# Mutating a minibinder against a DUF3253 protein

The target is a DUF3253 domain-containing protein from Pseudomonadota, and the sequence used may be just one domain of it. Its binding site spans helices, loops and strands, with exposed aromatic side chains among charged ones.

Target sequence: MIDSDPIDRISAAIMDYLAIRPQAADSLEGIHHWWINWAGQEAPLEMTQLALESLAAKGQLQVRLLAGREIWSRAPAKQG

Starting 80-residue binder: NNIKYNPEGFKKRLELFREYVKELKKEFKEYLEKREDFSEKEIEELMEMFEDYFEMLEDEGILFDEESLREIFLEILEEN

Here is the predicted structure of the unmutated complex.
């Protein structure tokens, strides 16, 4: 069992933030700097991007274009 | 000392967003007023578009940083 890799921890922080603020949406940089408490261990921005892409691939986040920018938010519930 | 969600992130992001919007609205209006290619009516219409857009962002929880808001202003302006 592999736990605690940085992408998993970043992913958990993102989803914990959304559990408190379900309507939050932001760019990669906004999420990186404002949704995550790095505790002095800030990863490169690319690690946050990988976490976001992983969460979207799992159906937990969606990405959309807003004014030419990629905006990440909670994936809609499966409602037909 | 582990990476966690930022419990103060949303409040601080919202405070910054509101400060950016306040400052940028003043800056954008002054910029448009100094240009020779817009009438007073056109400036009023553009500022209303920007204000509506910024209000929609806040309502949807999309709390862009100052650079992103400035780029949106410039993109909307270029289309007109």
């Amino acid at each position: 069992m592999i736990d605690s890799d940085p992408i998993d921890r970043i992913s958990a922080a993102i989803m914990d933030y959304l559990a408190i603020r379900p309507q939050a949406a932001d760019s990669l940089e906004g999420i990186h700097h404002w949704w995550i408490n790095w505790a002095g261990q800030e990863a490169p921005l690319e690690m946050t991007q990988l976490a976001l892409e992983s969460l979207a691939a799992k159906g937990q986040l969606q990405v959309r274009l807003l004014a030419g920018r990629e905006i990440w938010s909670r994936a809609p519930a499966k409602q037909g | 000392n582990n990476i966690k969600y930022n419990p103060e992130g949303f409040k601080k992001r919202l405070e910054l967003f509101r400060e950016y919007v306040k400052e940028l609205k003043k800056e954008f209006k002054e910029y448009l007023e100094k240009r020779e290619d817009f009438s007073e009516k056109e400036i009023e219409e553009l500022m209303e578009m920007f204000e509506d857009y910024f209000e929609m962002l806040e309502d949807e929880g999309i709390l862009f940083d100052e650079e992103s808001l400035r780029e949106i202003f410039l993109e909307i302006l270029e289309e007109n």

All structures and binding effects here were predicted by computation, and none was measured. Each variant was compared with its parent, the best design up to that point. Mutations always refer to the binder.

## Phe64Val

Phe64, in a binder loop, lay against target Leu66, Arg69 and Ile71. The variant was a better predicted binder and became the parent.

Valine touched only Ile71, and some neighboring contacts went, but binder Leu63 gained a backbone hydrogen bond to target Ala25, and binder Asp65 a salt bridge to Arg69. The smaller side chain may have let the loop settle closer.

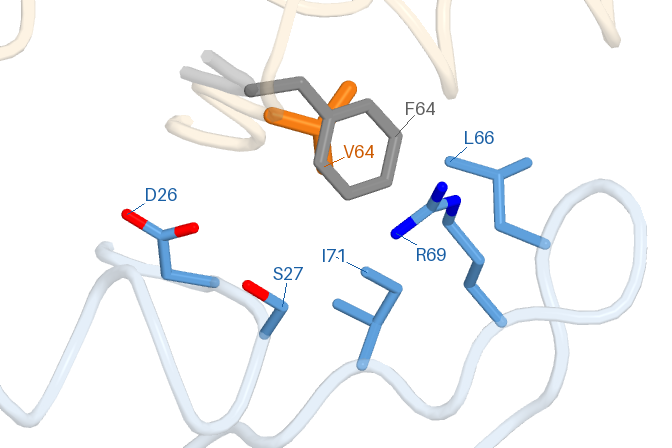
Phe64Val near target Leu66, Arg69 and Ile71, with the old side chain gray, the new one orange and target residues blue. Each close-up shows one of several predicted models, with close polar atoms joined by dashes; some don't hold up in repeat predictions, and the text doesn't count them.

## Lys4Arg

Lys4, in the binder's N-terminal loop, made a backbone hydrogen bond with target Asn37. The prediction came out about level, so the parent stayed.

Arginine kept that bond, which needs no particular side chain. The binder's Asp65 salt bridge disappeared without evident cost.

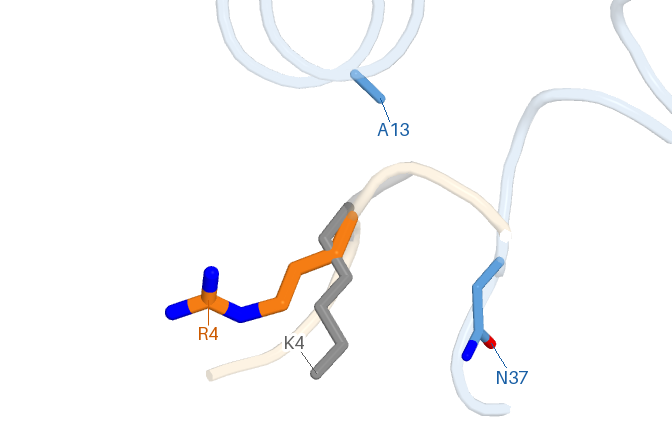
Lys4Arg near target Ala13 and Asn37.

## Ser68Asn

Ser68, in the binder's third helix, hydrogen-bonded to target Arg69. This variant came out ahead in the prediction and was carried forward.

Asparagine rested against Arg69 and bonded to the backbone of target Leu66. Its longer amide side chain probably reached a partner that serine could not.

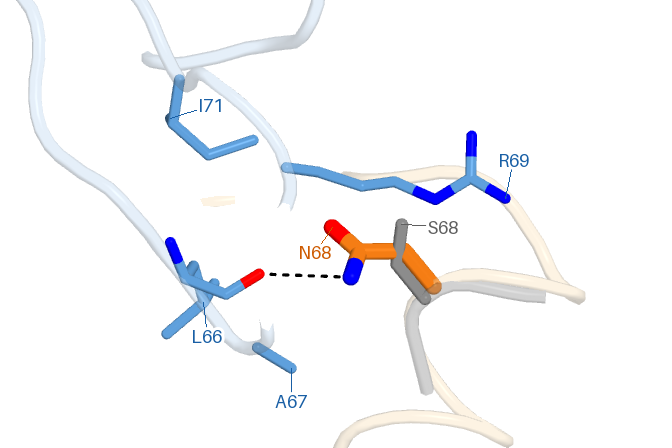
Ser68Asn beside target Leu66 and Arg69.

## Glu75Pro

Farther along that helix, Glu75 touched target Ala67. The variant was a much poorer predicted binder and was dropped.

Proline made no lasting target contact, and binder Phe10 lost touch with target Ala24. Lacking a backbone NH, proline likely disturbed the helix.

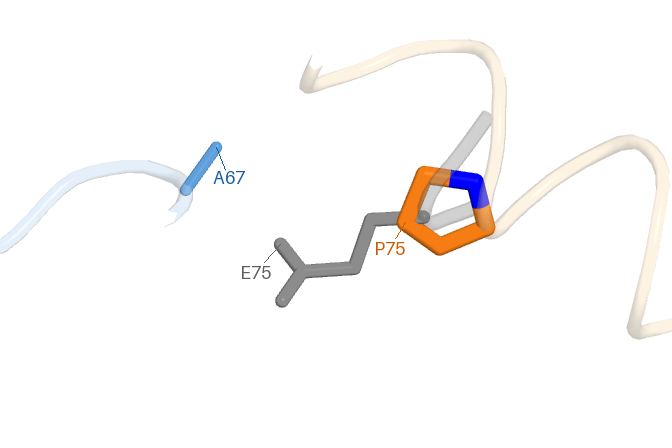
Glu75Pro near target Ala67.

## Asn2Thr

Near the binder's N-terminus, Asn2 only grazed target Asn37, Ala39 and Gln41. Predicted binding was essentially unchanged, and the parent was retained.

Threonine gained a hydrogen bond to target Arg9, but a bond on a presumably mobile tail may be worth little.

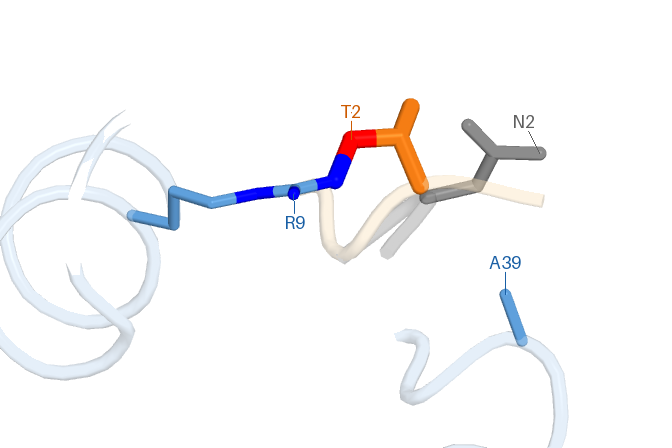
Asn2Thr near target Arg9 and Ala39.

## Arg13Asp

Arg13, in the binder's first helix, formed a salt bridge with target Asp26 and leaned on Trp34. The variant fell far behind in the prediction and was discarded.

Aspartate still touched Trp34 but put a negative charge beside Asp26, so attraction probably became repulsion. Binder Phe10 also lost its packing against target Tyr17 and Ala24.

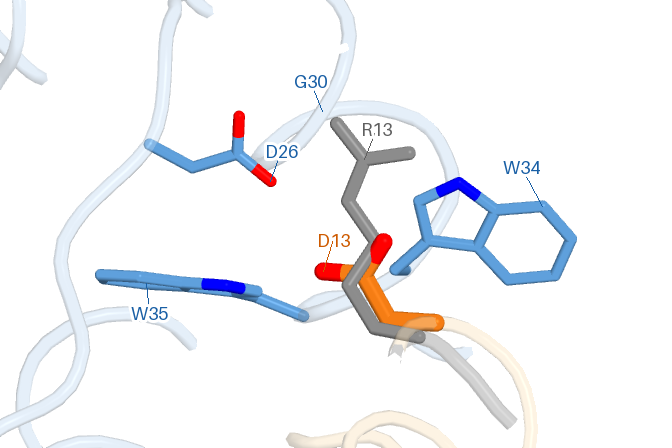
Arg13Asp beside target Asp26 and Trp34.

## Asn6Tyr + Phe10Leu

Binder loop residue Asn6 hydrogen-bonded to the backbone of target Trp34 and Trp35 and contacted Trp35, Ile36 and Asn37. Phe10, in the first helix, lay against target Tyr17, Arg21 and Ala24, with its backbone bonded to Tyr17. The pair gave a far poorer predicted binder and was not kept.

Tyrosine held the Trp35 bond but lost the one to Trp34, while leucine touched only Arg21. Either loss could have mattered.

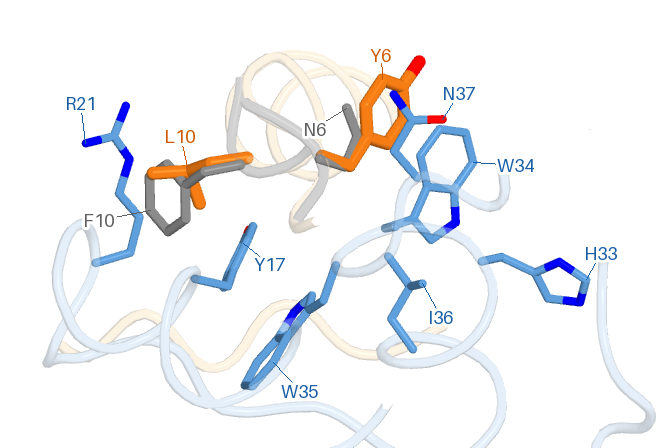
Asn6Tyr + Phe10Leu near target Tyr17, Arg21, Trp34 and Trp35.

## Lys4Met + Arg13Val

These mutations replaced Lys4, backbone-bonded to target Asn37, and Arg13, the partner of target Asp26 and Trp34. The variant came out far behind in the prediction, leaving the parent in place.

Its position on the target was too uncertain to read contacts. Valine cannot form the Asp26 salt bridge, a plausible cause, though neither mutation was tested alone.

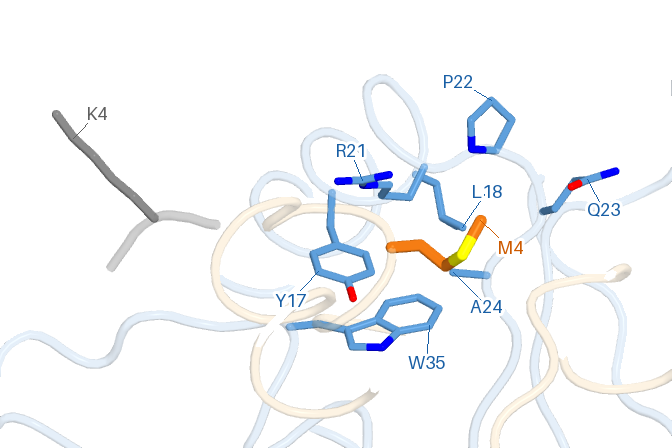
Lys4Met, with the variant overlaid on the parent's pose, shown with target Tyr17, Arg21 and Trp35.

## Glu60Asp + Asp65His

Glu60, in the binder's second helix, brushed target Gln23, and loop residue Asp65 brushed target Ser27. This was a much poorer predicted binder, and it was set aside.

Asp60 remained peripheral and His65 met target Glu29. Despite some new packing elsewhere, binder Asn68 lost its bond to target Leu66, suggesting a local shift that either mutation could have caused.

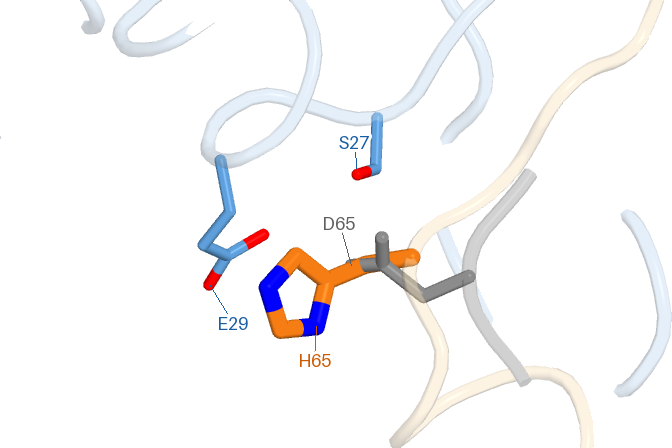
Asp65His near target Ser27 and Glu29.

## Asn6Ile + Asp65Lys

Asn6 bonded to the backbone of target Trp34 and Trp35, whereas Asp65 scarcely reached target Ser27. The prediction put this variant far behind, so it went no further.

No reliable binding arrangement emerged. Isoleucine has no side-chain hydrogen-bonding group and lysine reversed a charge, but their effects could not be separated.

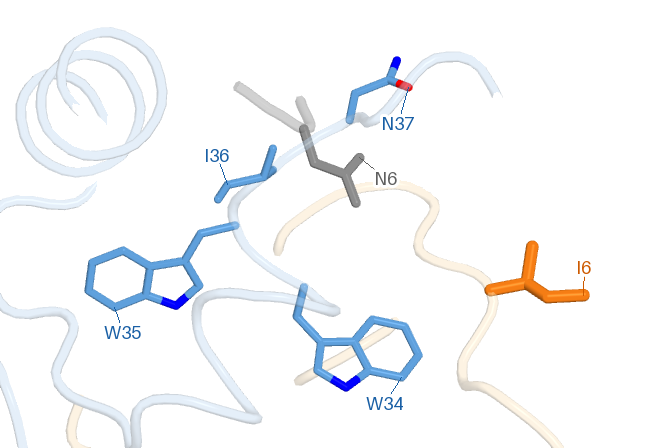
Asn6Ile, with the variant overlaid on the parent's pose, near target Trp34, Trp35, Ile36 and Asn37.

## Phe10Glu

Phe10's ring sat against target Tyr17, Arg21 and Ala24. With glutamate there, the design was a far poorer predicted binder and was rejected.

Glutamate kept the backbone bond to Tyr17 and gained a salt bridge to Arg21, but no longer packed against Tyr17 or Ala24. Charge pairing apparently could not replace a broad aromatic surface.

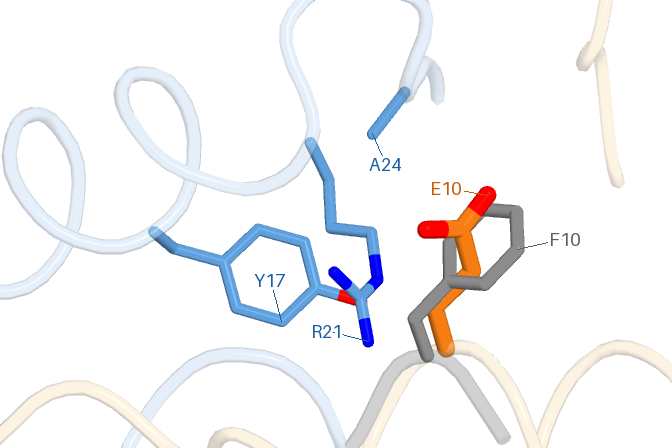
Phe10Glu beside target Tyr17, Arg21 and Ala24.

## Phe10Met

The same ring, bordered by target Tyr17, Arg21 and Ala24, was next exchanged for methionine. The variant came out behind in the prediction, and phenylalanine stayed.

Methionine contacted target Tyr17, Ile20 and Arg21 but lost the backbone bond to Tyr17. A flexible hydrophobic chain seemed only a partial substitute for a flat ring.

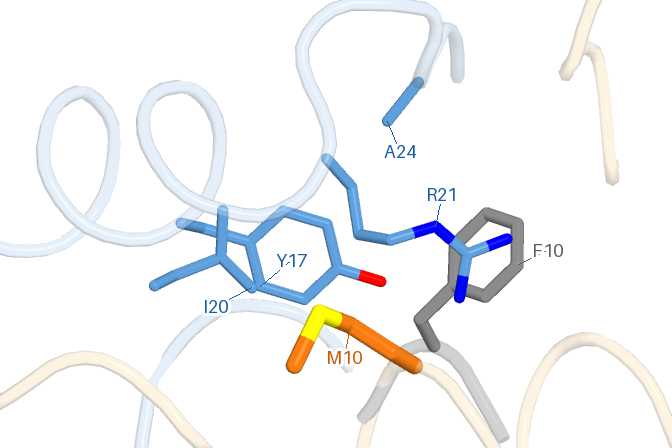
Phe10Met among target Tyr17, Ile20, Arg21 and Ala24.

## Phe10Met + Leu63Tyr

Here Phe10, beside target Tyr17 and Arg21, changed along with loop residue Leu63, whose backbone bonded to target Ala25. The result was a much poorer predicted binder, which was not retained.

Met10 still touched Tyr17 and Arg21, but Tyr63 lost the Ala25 bond. Since Phe10Met alone cost less, the bulky tyrosine probably added harm by displacing the loop.

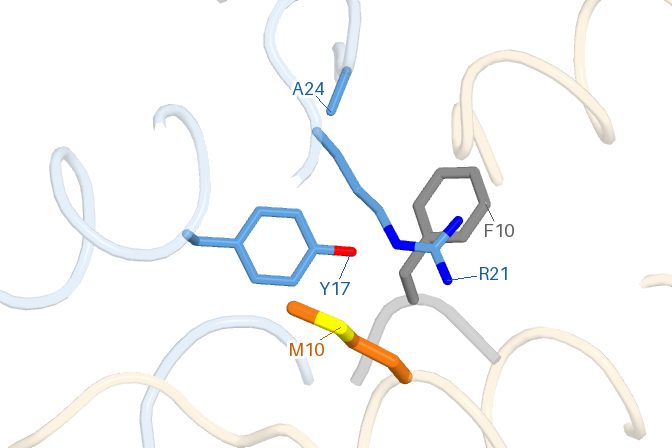
Phe10Met in the double variant, near target Tyr17, Arg21 and Ala24.

## Asn1Ser + Gly61Glu

The binder's terminal Asn1 skimmed target Arg9 and Gln41, and Gly61, in the loop after the second helix, made a backbone bond with target Ala25. The pair came out ahead in the prediction and became the parent.

Glu61 preserved that bond, added a salt bridge to target Arg21 and packed against Gln23, although binder Phe10 lost contact with target Ala24. Ser1 stayed marginal. The contacts point toward Glu61, but no variant isolated its contribution.

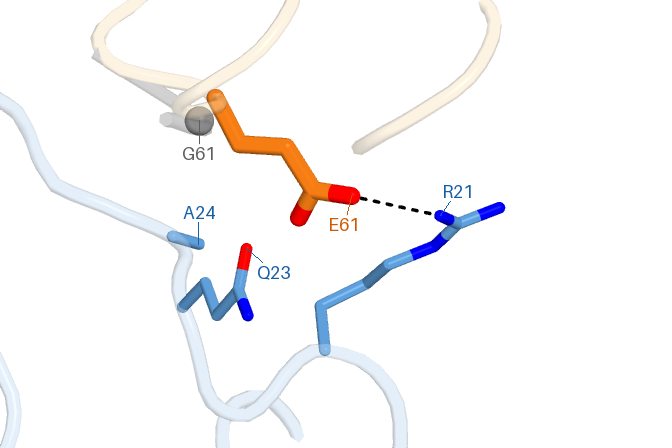
Gly61Glu beside target Arg21, Gln23 and Ala24.

## Phe10Tyr

In this parent, Phe10 lay against target Tyr17 and Arg21. The tyrosine variant was a comparable predicted binder, so the parent stood.

It kept the backbone bond to Tyr17 and the Arg21 contact, while packing against Tyr17 lapsed, as did binder Val64's contact with target Ile71. An aromatic ring seemed to matter more than its exact contacts.

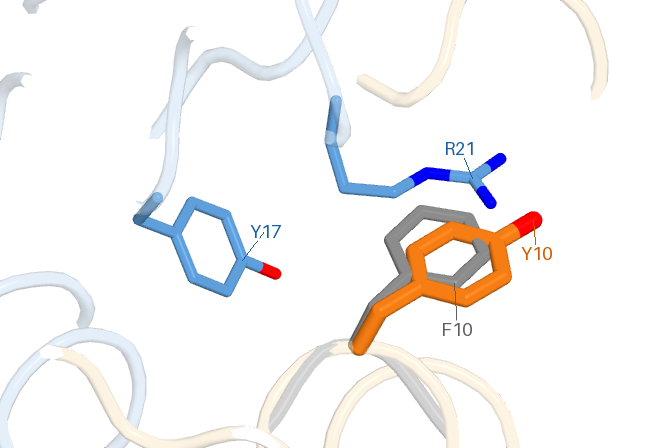
Phe10Tyr beside target Tyr17 and Arg21.

## Glu61Asp

Glu61 engaged target Arg21, Gln23 and Ala25. Shortening it left the prediction about even, and glutamate was kept.

Aspartate preserved all three interactions, though binder Val64 lost contact with target Ile71. Either acid could apparently reach the flexible arginine.

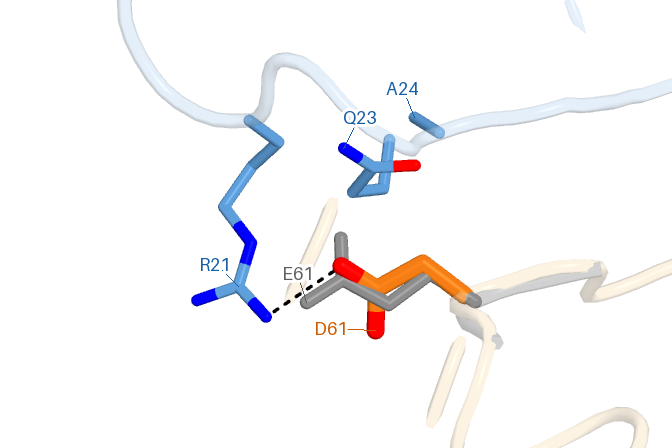
Glu61Asp near target Arg21, Gln23 and Ala24.

## Glu61Gln + Asp65Arg

Glu61 paired with target Arg21 and bonded to Ala25, while Asp65 lightly touched target Ser27 and Glu29. The variant finished far behind in the prediction and was dropped.

Gln61 bonded to target Ala24 but lost both the salt bridge and the Ala25 bond. Arg65 found no stable partner, and binder Asn68 lost its bond to target Leu66. Removing both acids near two target arginines may have hurt, with each one's share unknown.

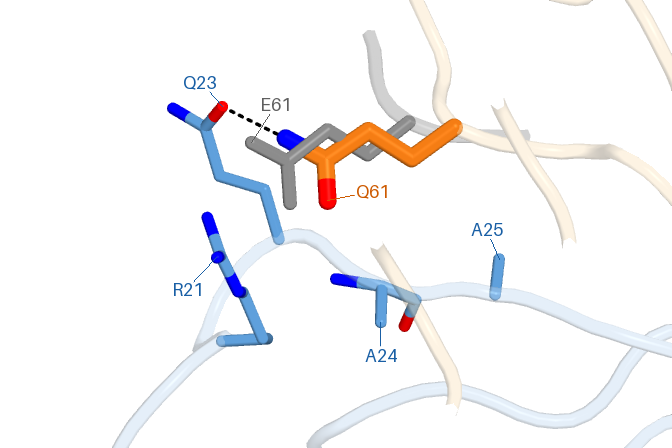
Glu61Gln near target Arg21, Gln23, Ala24 and Ala25.

## The resulting design

The best design carried Asn1Ser + Gly61Glu + Phe64Val + Ser68Asn. It was a far better predicted binder than the start, with a confidently modelled interface.

Final sequence: SNIKYNPEGFKKRLELFREYVKELKKEFKEYLEKREDFSEKEIEELMEMFEDYFEMLEDEEILVDEENLREIFLEILEEN

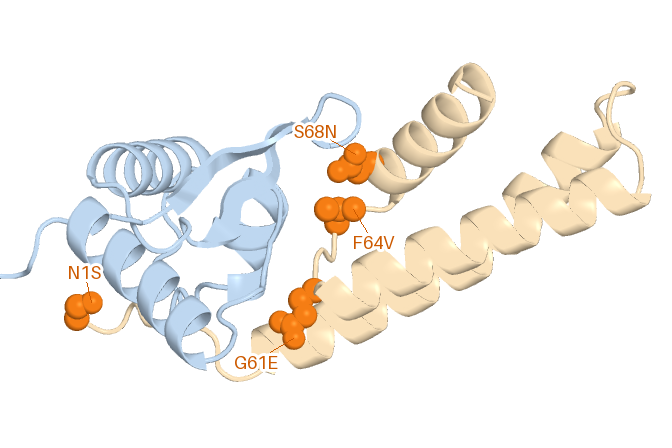
The final complex, with the target pale blue, the binder pale orange and side chains that differ from the start as orange spheres.

## What this target wants from a binder

On the binder's N-terminal side, the predictions favored an aromatic ring at position 10 beside target Tyr17 and Arg21, and arginine at 13 facing target Asp26 and Trp34. Binder Asn6 bonded to the backbone of target Trp34 and Trp35, although it was only ever replaced in pairs. Binder Ile3, Tyr5, Lys12 and Leu16 supplied further packing but went untested.

On the other side, the favored designs had an acid at binder position 61 near target Arg21, backbone bonds from 61 and 63 to target Ala25, a compact valine at 64, and asparagine at 68 reaching target Leu66. Binder Glu67 and Glu71 paired with target Arg69.

The predictions argued against an acid at binder position 10 or 13, methionine at 10, proline at 75 and probably tyrosine at 63. Histidine, lysine or arginine at 65 also deserves caution, though each appeared only alongside another mutation.